# Designing a minibinder against ribosomal protein eS12

The starting design was an 86-residue helical minibinder set against eS12, a protein of the small ribosomal subunit from Opisthokonta.

Target sequence: MAEEGISAGGVMDVNTALQEVLKTALIHDGLARGIREAAKALDKRQAHLCVLASNCDEPMYVKLVEALCAEPQINLIKVDDNKKLGEWVGLCKIDREGKPRKVVGCSCVVVKDYGKESQAKDVIEEYFKIKK

Starting binder: PSFRDEAEDALRLLREFRERYRADGDVDALEDILEKFNFSEPMGDLLILFIVQLRIAQRSGSGSEEEIEKMYDDLEEYLEELVRRQ

Backbone model:
């Protein structure tokens, strides 16, 4: 769940929008998944959005990722569950009923390429305008 | 070796990073040194995050000497605490 999530007008909430944005980016091979890939993307100035799970086992990772996003002013959304983030970015197996199984937790994801324009992307962009 | 088992080696390396950084500010050299130590994934990831933080601070021109010293202080303190818990 994102820390601050209510879109104006009640069309699509931020958490739903985030999941759609991540799905679209995954399909277009535009995600960096995990700490190491995310760090490299930030280092190369390829990051448009950073998603950080605040419940990771090592709190120093959270502190460092926050700092990495702050200086270049990269948009950062925190979620409260690294296993949900892993599921949303495809770090799981899908069973015969279409349910995720064997979910691997993911502490950090960076969007390098959103792929296509979408209502979900617009919701995320509006979210950051409201924050400041 | 576990994340905590590597903490003493990581702290020693970080102190070496600090000395070399003060001398010439060459973050690429620090990354090269890190690759030689073959830390396990959790510790290697932590140290690469730190190196990237240094590089970004250098590029932005916003990383004052005081801010960079605090970055080192914070990570050293964290690693020192891990060493104490062993």
């Amino acid at each position: 769940m994102a820390e601050e999530g209510i879109s104006a007008g009640g069309v699509m909430d931020v958490n739903t929008a985030l999941q759609e944005v991540l799905k679209t980016a995954l399909i277009h091979d535009g995600l960096a998944r995990g700490i190491r890939e995310a760090a490299k993307a930030l280092d190369k100035r390829q990051a448009h959005l950073c998603v950080l799970a605040s419940n990771c086992d090592e709190p120093m990772y959270v502190k460092l990722v926050e700092a990495l996003c702050a200086e270049p002013q990269i948009n950062l959304i925190k979620v409260d569950d690294n296993k949900k983030l892993g599921e949303w970015v495809g770090l799981c197996k899908i069973d015969r009923e279409g349910k995720p199984r064997k979910v691997v937790g993911c502490s950090c994801v960076v969007v390098k390429d959103y792929g296509k324009e979408s209502q979900a992307k617009d919701v995320i962009e509006e979210y950051f305008k409201i924050k400041k | 070796p576990s994340f905590r088992d590597e903490a003493e080696d990581a702290l020693r390396l970080l102190r070496e990073f600090r000395e070399r950084y003060r001398a010439d500010g060459d973050v690429d050299a620090l990354e090269d040194i890190l690759e030689k130590f073959n830390f396990s994934e959790p510790m290697g990831d932590l140290l690469i995050l730190f190196i990237v933080q240094l590089r970004i601070a250098q590029r932005s021109g916003s990383g004052s000497e005081e801010e960079i010293e605090k970055m080192y202080d914070d990570l050293e303190e964290y690693l020192e605490e891990l060493v104490r818990r062993q």

The binder's third helix lay along a hydrophobic patch formed by the target's Ile35, Ala39, Met60, Tyr61, Leu64, Val65 and Leu68. At the rim, the binder formed salt bridges with target Arg36, Asp43 and Lys63, while its first and fourth helices reached target Glu58.

All structures and outcomes here were computed, and none was confirmed by experiment. Each variant was made from, and compared with, the best design up to that point, called the template.

## 1. Leu49Glu

Binder Leu49 sat among the target's Ile35, Tyr61, Leu64 and Val65. For Leu49Glu, predicted binding was far lower. The binder could not be placed reliably, probably because burying a carboxylate among nonpolar side chains costs it its water and offers no compensating charge.

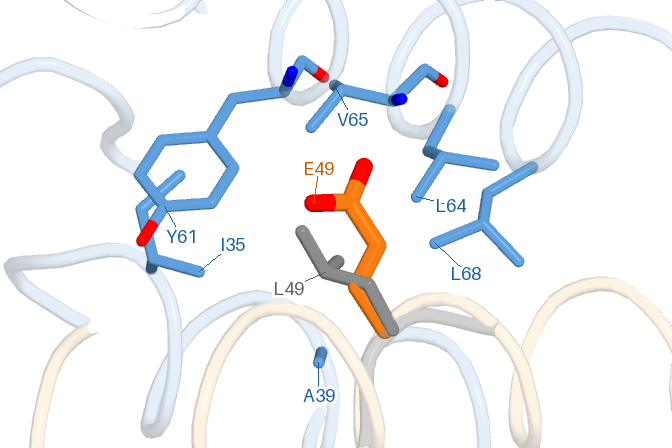
Leu49Glu overlaid on the template's pose, with the old side chain gray, the new one orange, and target residues including Ile35, Tyr61 and Leu64 blue. The close-ups each come from a single predicted structure, whose polar contacts are dashed; a bond that most other predictions lack is treated as absent in the text.

## 2. Leu49Ser and Ser62Asn

Binder Leu49 occupied the hydrophobic patch, and binder Ser62, in a loop, hydrogen-bonded to target Glu71. With both replaced, binding was expected to fall sharply relative to the template. No dependable arrangement emerged. A small, polar serine would leave the patch poorly filled, though the loop change may also have contributed.

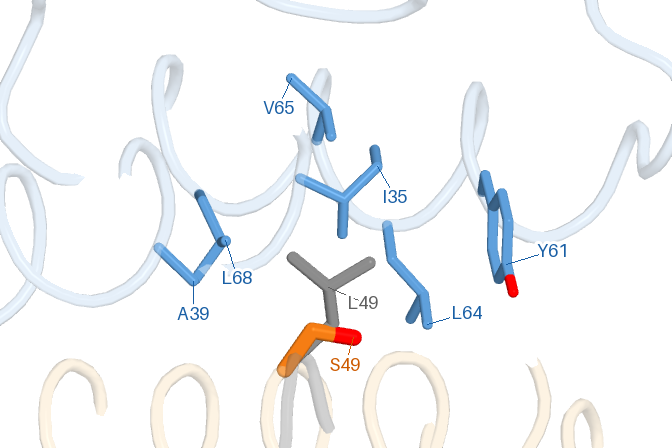
Leu49Ser overlaid on the template's pose, near target Ile35, Tyr61, Leu64 and Val65.

## 3. Phe3Leu and Tyr78Arg

Binder Phe3 rested against target Glu58, while binder Tyr78 hydrogen-bonded to that glutamate and leaned on target Met60. This variant's modelled binding badly underperformed the template's, and its position on the target was uncertain. Arginine could in principle pair with Glu58, but that possibility apparently did not make up for removing both aromatic rings.

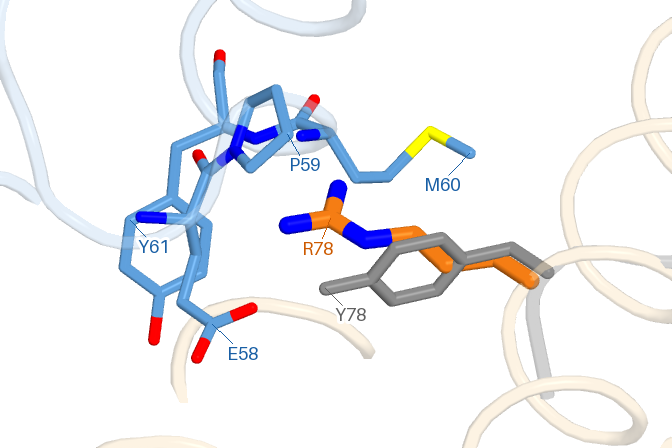
Tyr78Arg overlaid on the template's pose, beside target Glu58, Pro59, Met60 and Tyr61.

## 4. Ala57Gln and Arg59Tyr

Binder Ala57 only grazed target Glu71. Binder Arg59 held target Asp43 through a salt bridge and a backbone hydrogen bond, despite lying near the target's positive Arg45. For this pair, computed binding was lower. Gln57 remained marginal, and Tyr59 merely brushed Arg45. Losing the hold on Asp43 probably outweighed any relief from charge repulsion, although neither change was tested alone.

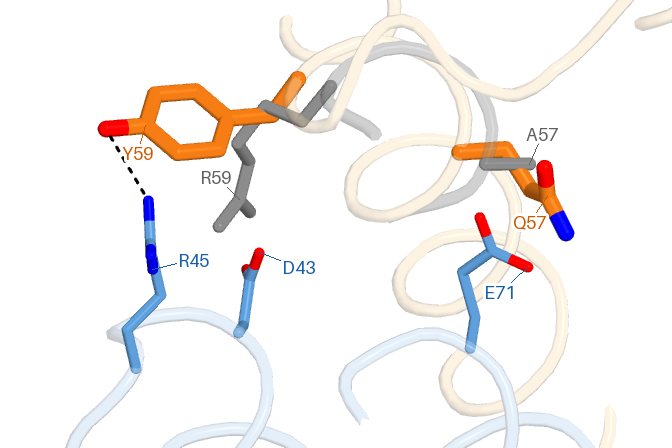
Arg59Tyr and Ala57Gln with target Asp43, Arg45 and Glu71.

## 5. Ser60Tyr

Binder Ser60, near the end of the third helix, hardly reached target Glu71. With tyrosine there, binding was expected to increase relative to the template. The ring lay against target Glu71 and Pro72, and binder Ile56, Ser62 and Leu75 gained contact with target Leu68, Glu71 and Met60, respectively. Aromatic rings stack well against proline, and this one probably covered surface that serine was too short to use. The variant became the template.

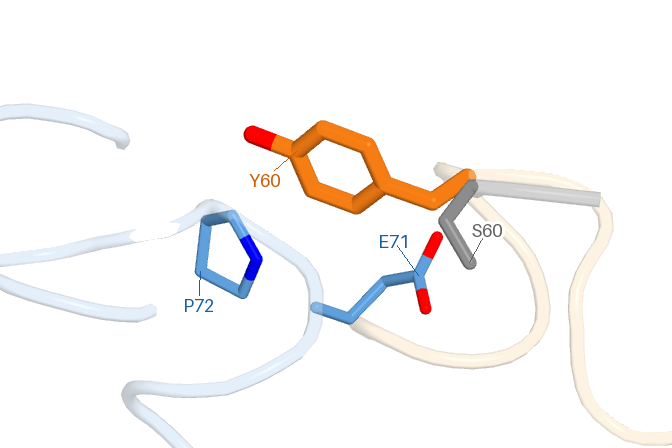
Ser60Tyr beside target Glu71 and Pro72.

## 6. Tyr78Leu

Binder Tyr78 offered a hydrogen bond to target Glu58 and a nonpolar face to target Met60. The Tyr78Leu variant's predicted binding fell far short of the template's, and no trustworthy complex was obtained. Leucine keeps hydrophobic character but lacks the ring and hydroxyl. Together with the earlier arginine variant, this suggested that the site favored tyrosine's combination of shape and hydrogen bonding.

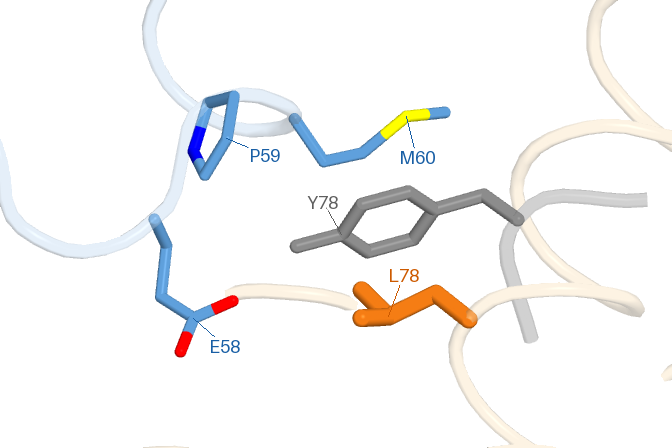
Tyr78Leu near target Glu58, Pro59 and Met60.

## 7. Leu49Ile

Binder Leu49 nestled against target Ile35, Tyr61, Leu64 and Val65. For its isomer isoleucine, modelled binding was lower. Ile49 kept Ile35 and Leu64 and picked up Leu68, but lost Tyr61 and Val65, while binder Ile48 met target Arg36. Isoleucine branches closer to the backbone, so shape seemed to matter here as well as hydrophobicity.

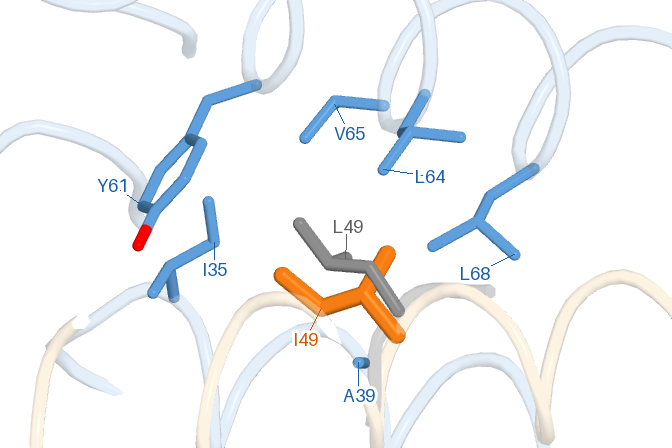
Leu49Ile among target Ile35, Tyr61, Leu64, Val65 and Leu68.

## 8. Leu46Met and Leu49Trp

Binder Leu46 touched target Met60, Tyr61 and Leu64, next to Leu49 in the hydrophobic patch. With both changed, binding was expected to drop far below the template's. The binder adopted a different pose, with Trp49 against target Val14 and Tyr127, and Met46 just skimming target Ala2. Tryptophan was plausibly too bulky for the original site, though the methionine's part could not be separated.

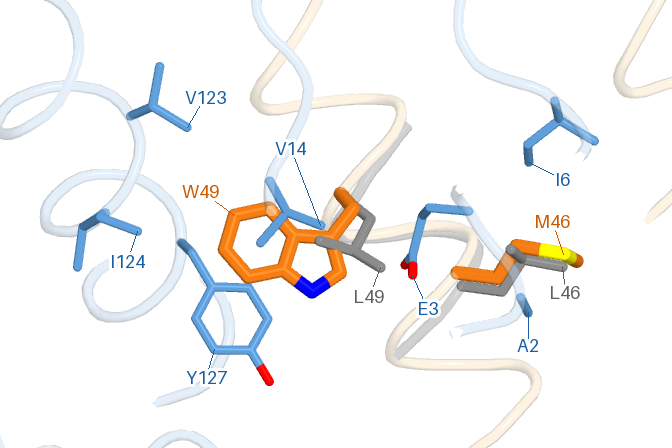
Leu49Trp and Leu46Met, with the old binder superimposed on the new pose, near target Ala2, Val14 and Tyr127.

## 9. Leu46Trp

Here binder Leu46, which lay against target Met60, Tyr61 and Leu64, was changed alone. The variant's computed binding trailed the template's by a wide margin. Trp46 touched target Glu58 and Tyr61 but left Met60 and Leu64. Binder Phe3, Pro42 and Ile56 also lost their links to target Glu58, Tyr61 and Leu68, respectively, suggesting that the large indole disturbed the seating of the whole binder.

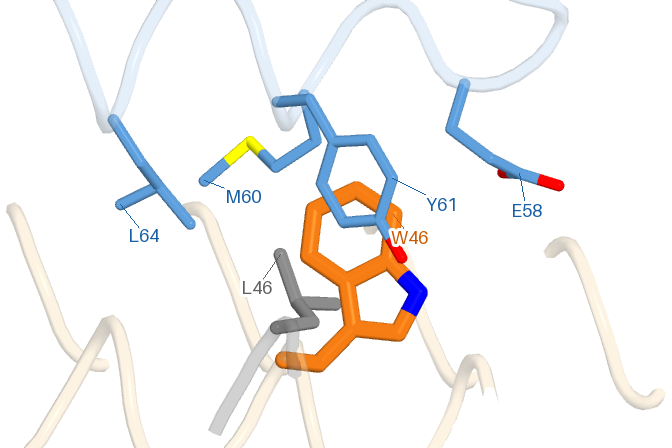
Leu46Trp with target Glu58, Met60, Tyr61 and Leu64.

## 10. Val52His and Leu75Glu

Binder Val52 fitted against target Ala39, Asp43 and Leu68, and binder Leu75 against target Met60. For these changes, predicted binding was much lower, and the binder found no convincing position. Both put polar groups where nonpolar side chains had met the target, so either could have been responsible.

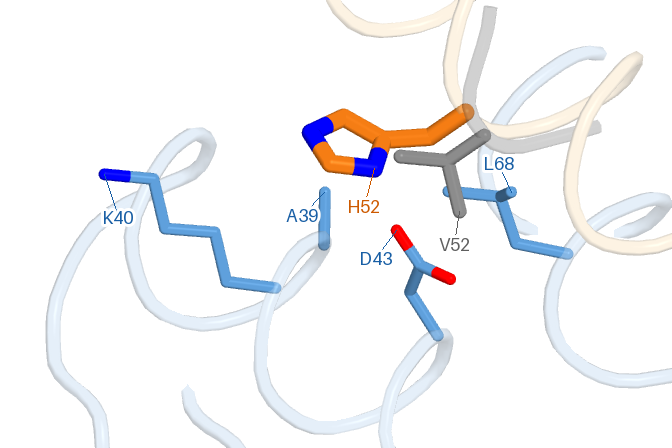
Val52His near target Ala39, Lys40, Asp43 and Leu68.

## 11. Gly44Glu and Leu46Phe

Binder Gly44 scarcely met target Arg36, while binder Leu46 contacted target Met60, Tyr61 and Leu64. Once both were replaced, binding was expected to decrease steeply from the template's. Yet Glu44 formed a salt bridge with Arg36, binder Ile48 also touched that arginine, and Phe46 kept the leucine's partners. The bridge from binder Asp74 to target Lys63 was lost, but the contacts did not explain so large a decline.

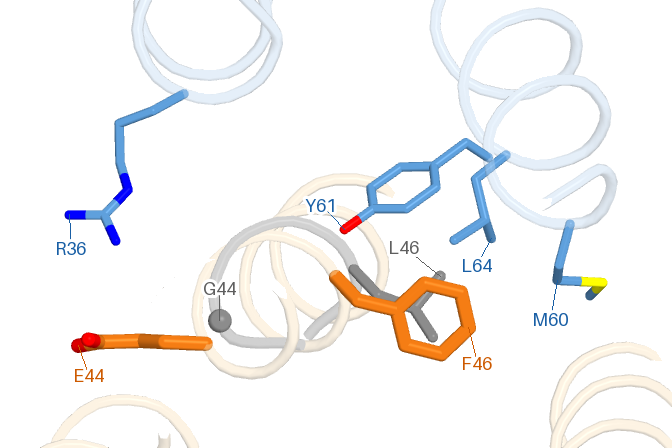
Leu46Phe and Gly44Glu with target Arg36, Met60, Tyr61 and Leu64.

## 12. Phe3Asn

Binder Phe3, on the first helix, leaned on target Glu58. The Phe3Asn variant underperformed the template in predicted binding. Asn3 made no lasting contact with the target, and although binder Tyr78 settled against Glu58, binder Leu46 lost target Leu64. The phenyl ring may have helped support neighboring interface residues.

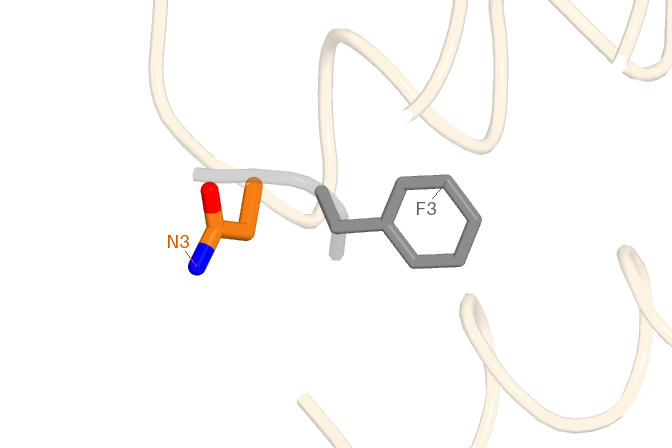
Phe3Asn, with the old binder superimposed on the new pose and no target residue near enough to draw.

## 13. Pro42Arg and Ile56Gln

Binder Pro42 made a backbone hydrogen bond to target Tyr61, and binder Ile56 touched target Leu68 and Glu71. For this pair, modelled binding was higher. Arg42 kept the hydrogen bond and added a salt bridge to target Glu58. Gln56 hydrogen-bonded to the backbone of Leu68 while lying against that residue and target Pro72.

Other contacts shifted, with binder Leu49 gaining target Ala39 and binder Phe3 losing Glu58. Well-matched polar groups at both ends of the helix probably helped, though their shares were unknown. Both changes were carried into the new template.

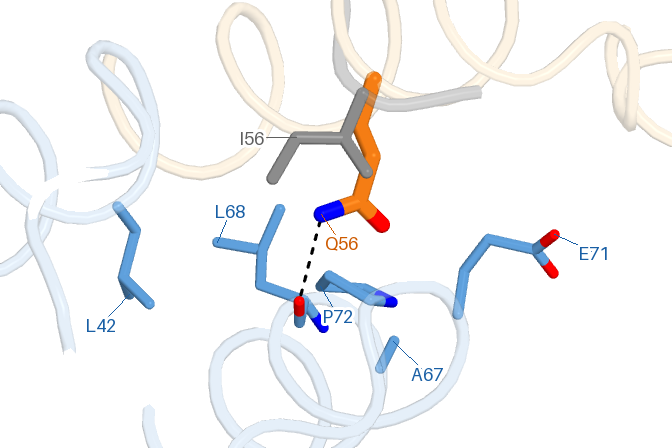
Ile56Gln beside target Ala67, Leu68, Glu71 and Pro72.

## 14. Asp45Phe and Val52Glu

Binder Asp45 lay against target Ile35, Arg36 and Tyr61, and binder Val52 against target Asp43 and Leu68. With these changes, binding was expected to sink well below the template's. Phe45 kept Ile35 and Tyr61 but lost Arg36, which paired with the binder's Glu35. Glu52 touched target Ala39 and Leu68 but brought a negative charge close to Asp43, and binder Arg55 lost its salt bridge to that aspartate. Repulsion was a likely contributor, though not isolated from the loss of Asp45.

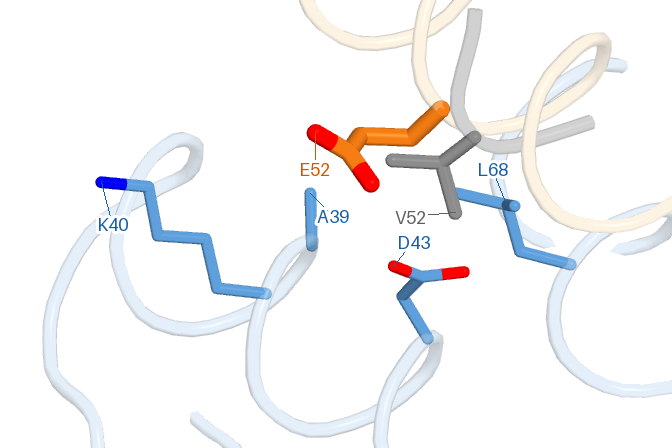
Val52Glu near target Ala39, Lys40, Asp43 and Leu68.

## 15. Ile48Phe and Gln53Phe

Binder Ile48 touched target Arg36, and binder Gln53 made only glancing contact with target Leu64, Ala67 and Leu68. This variant's computed binding outperformed the template's. Phe48 spread across target Arg36, Ala39 and Lys40, while Phe53 covered Leu64 and Ala67.

Binder Phe50 and Met71 also reached Leu64, and binder Leu49 reached Leu68, although some contacts with target Met60 and Tyr61 were lost. The rings probably widened the buried surface on either side of the helix, with the long stems of arginine and lysine serving as nonpolar partners. Both were kept in the new template.

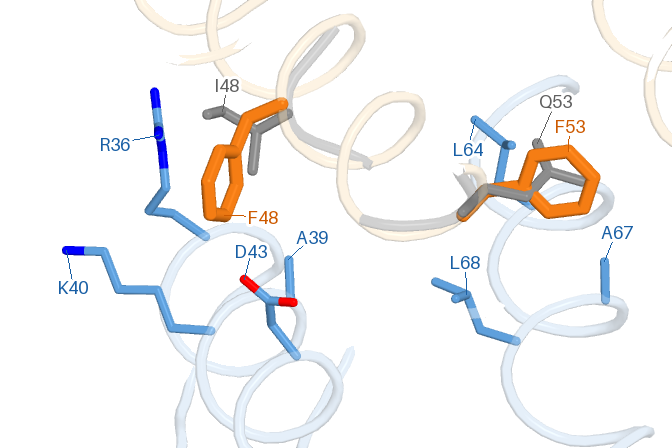
Ile48Phe and Gln53Phe with target Arg36, Ala39, Lys40, Leu64 and Ala67.

## 16. Phe48Tyr and Phe50Asp

Binder Phe48 covered target Arg36, Ala39 and Lys40, and binder Phe50 touched target Leu64. For these changes, predicted binding was far lower, and the complex could not be modelled with confidence. Placing a charge beside Leu64 seemed the likelier cause, but the added hydroxyl at position 48 was not tested separately.

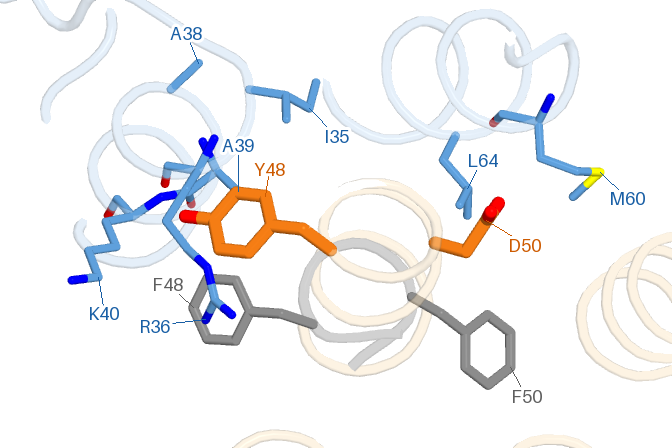
Phe48Tyr and Phe50Asp overlaid on the template's pose, near target Arg36, Ala39, Lys40 and Leu64.

## The final design and what eS12 favors

The best design was variant 15, which carried Pro42Arg, Ile48Phe, Gln53Phe, Gln56 in place of Ile56, and Ser60Tyr. Its interface was modelled with confidence, and its predicted binding was far better than the starting design's.

Final binder: PSFRDEAEDALRLLREFRERYRADGDVDALEDILEKFNFSERMGDLLFLFIVFLRQAQRYGSGSEEEIEKMYDDLEEYLEELVRRQ

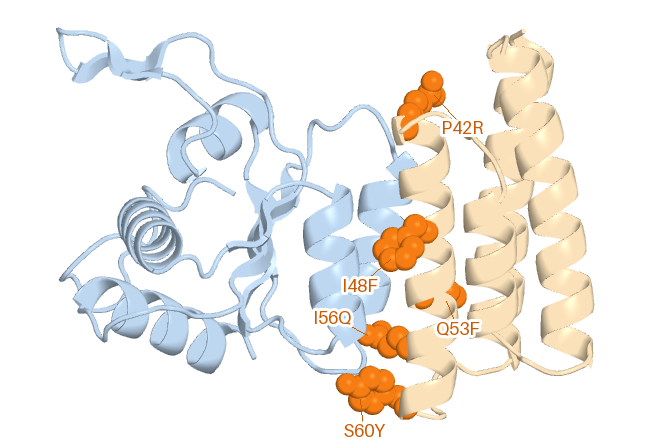
The final complex, with the target pale blue, the binder pale orange and side chains that differ from the start shown as orange spheres.

The predictions favored a closely fitted nonpolar center. Leucine fared best at binder positions 46 and 49, facing target Tyr61 and the surrounding patch, and every variant that replaced Val52 fared much worse. Larger rings suited the margins: Phe48 over target Arg36, Ala39 and Lys40, Phe53 over Leu64 and Ala67, and Tyr60 against Glu71 and Pro72. Of these, only Tyr60 was tested alone. Phe50 and Leu75 supplied further nonpolar cover.

At the rim, the favored design matched the target's polar groups. Binder Arg42 and Tyr78 engaged target Glu58, binder Arg55 and Arg59 held Asp43, and binder Asp45 and Asp74 paired with Arg36 and Lys63. Binder Gln56 hydrogen-bonded to the target's backbone at Ala67 and Leu68.

The predictions argued against polar or charged side chains in the hydrophobic patch, aromatic bulk at binder positions 46 and 49, an acid beside target Asp43, and removal of the rings at binder positions 3 and 78.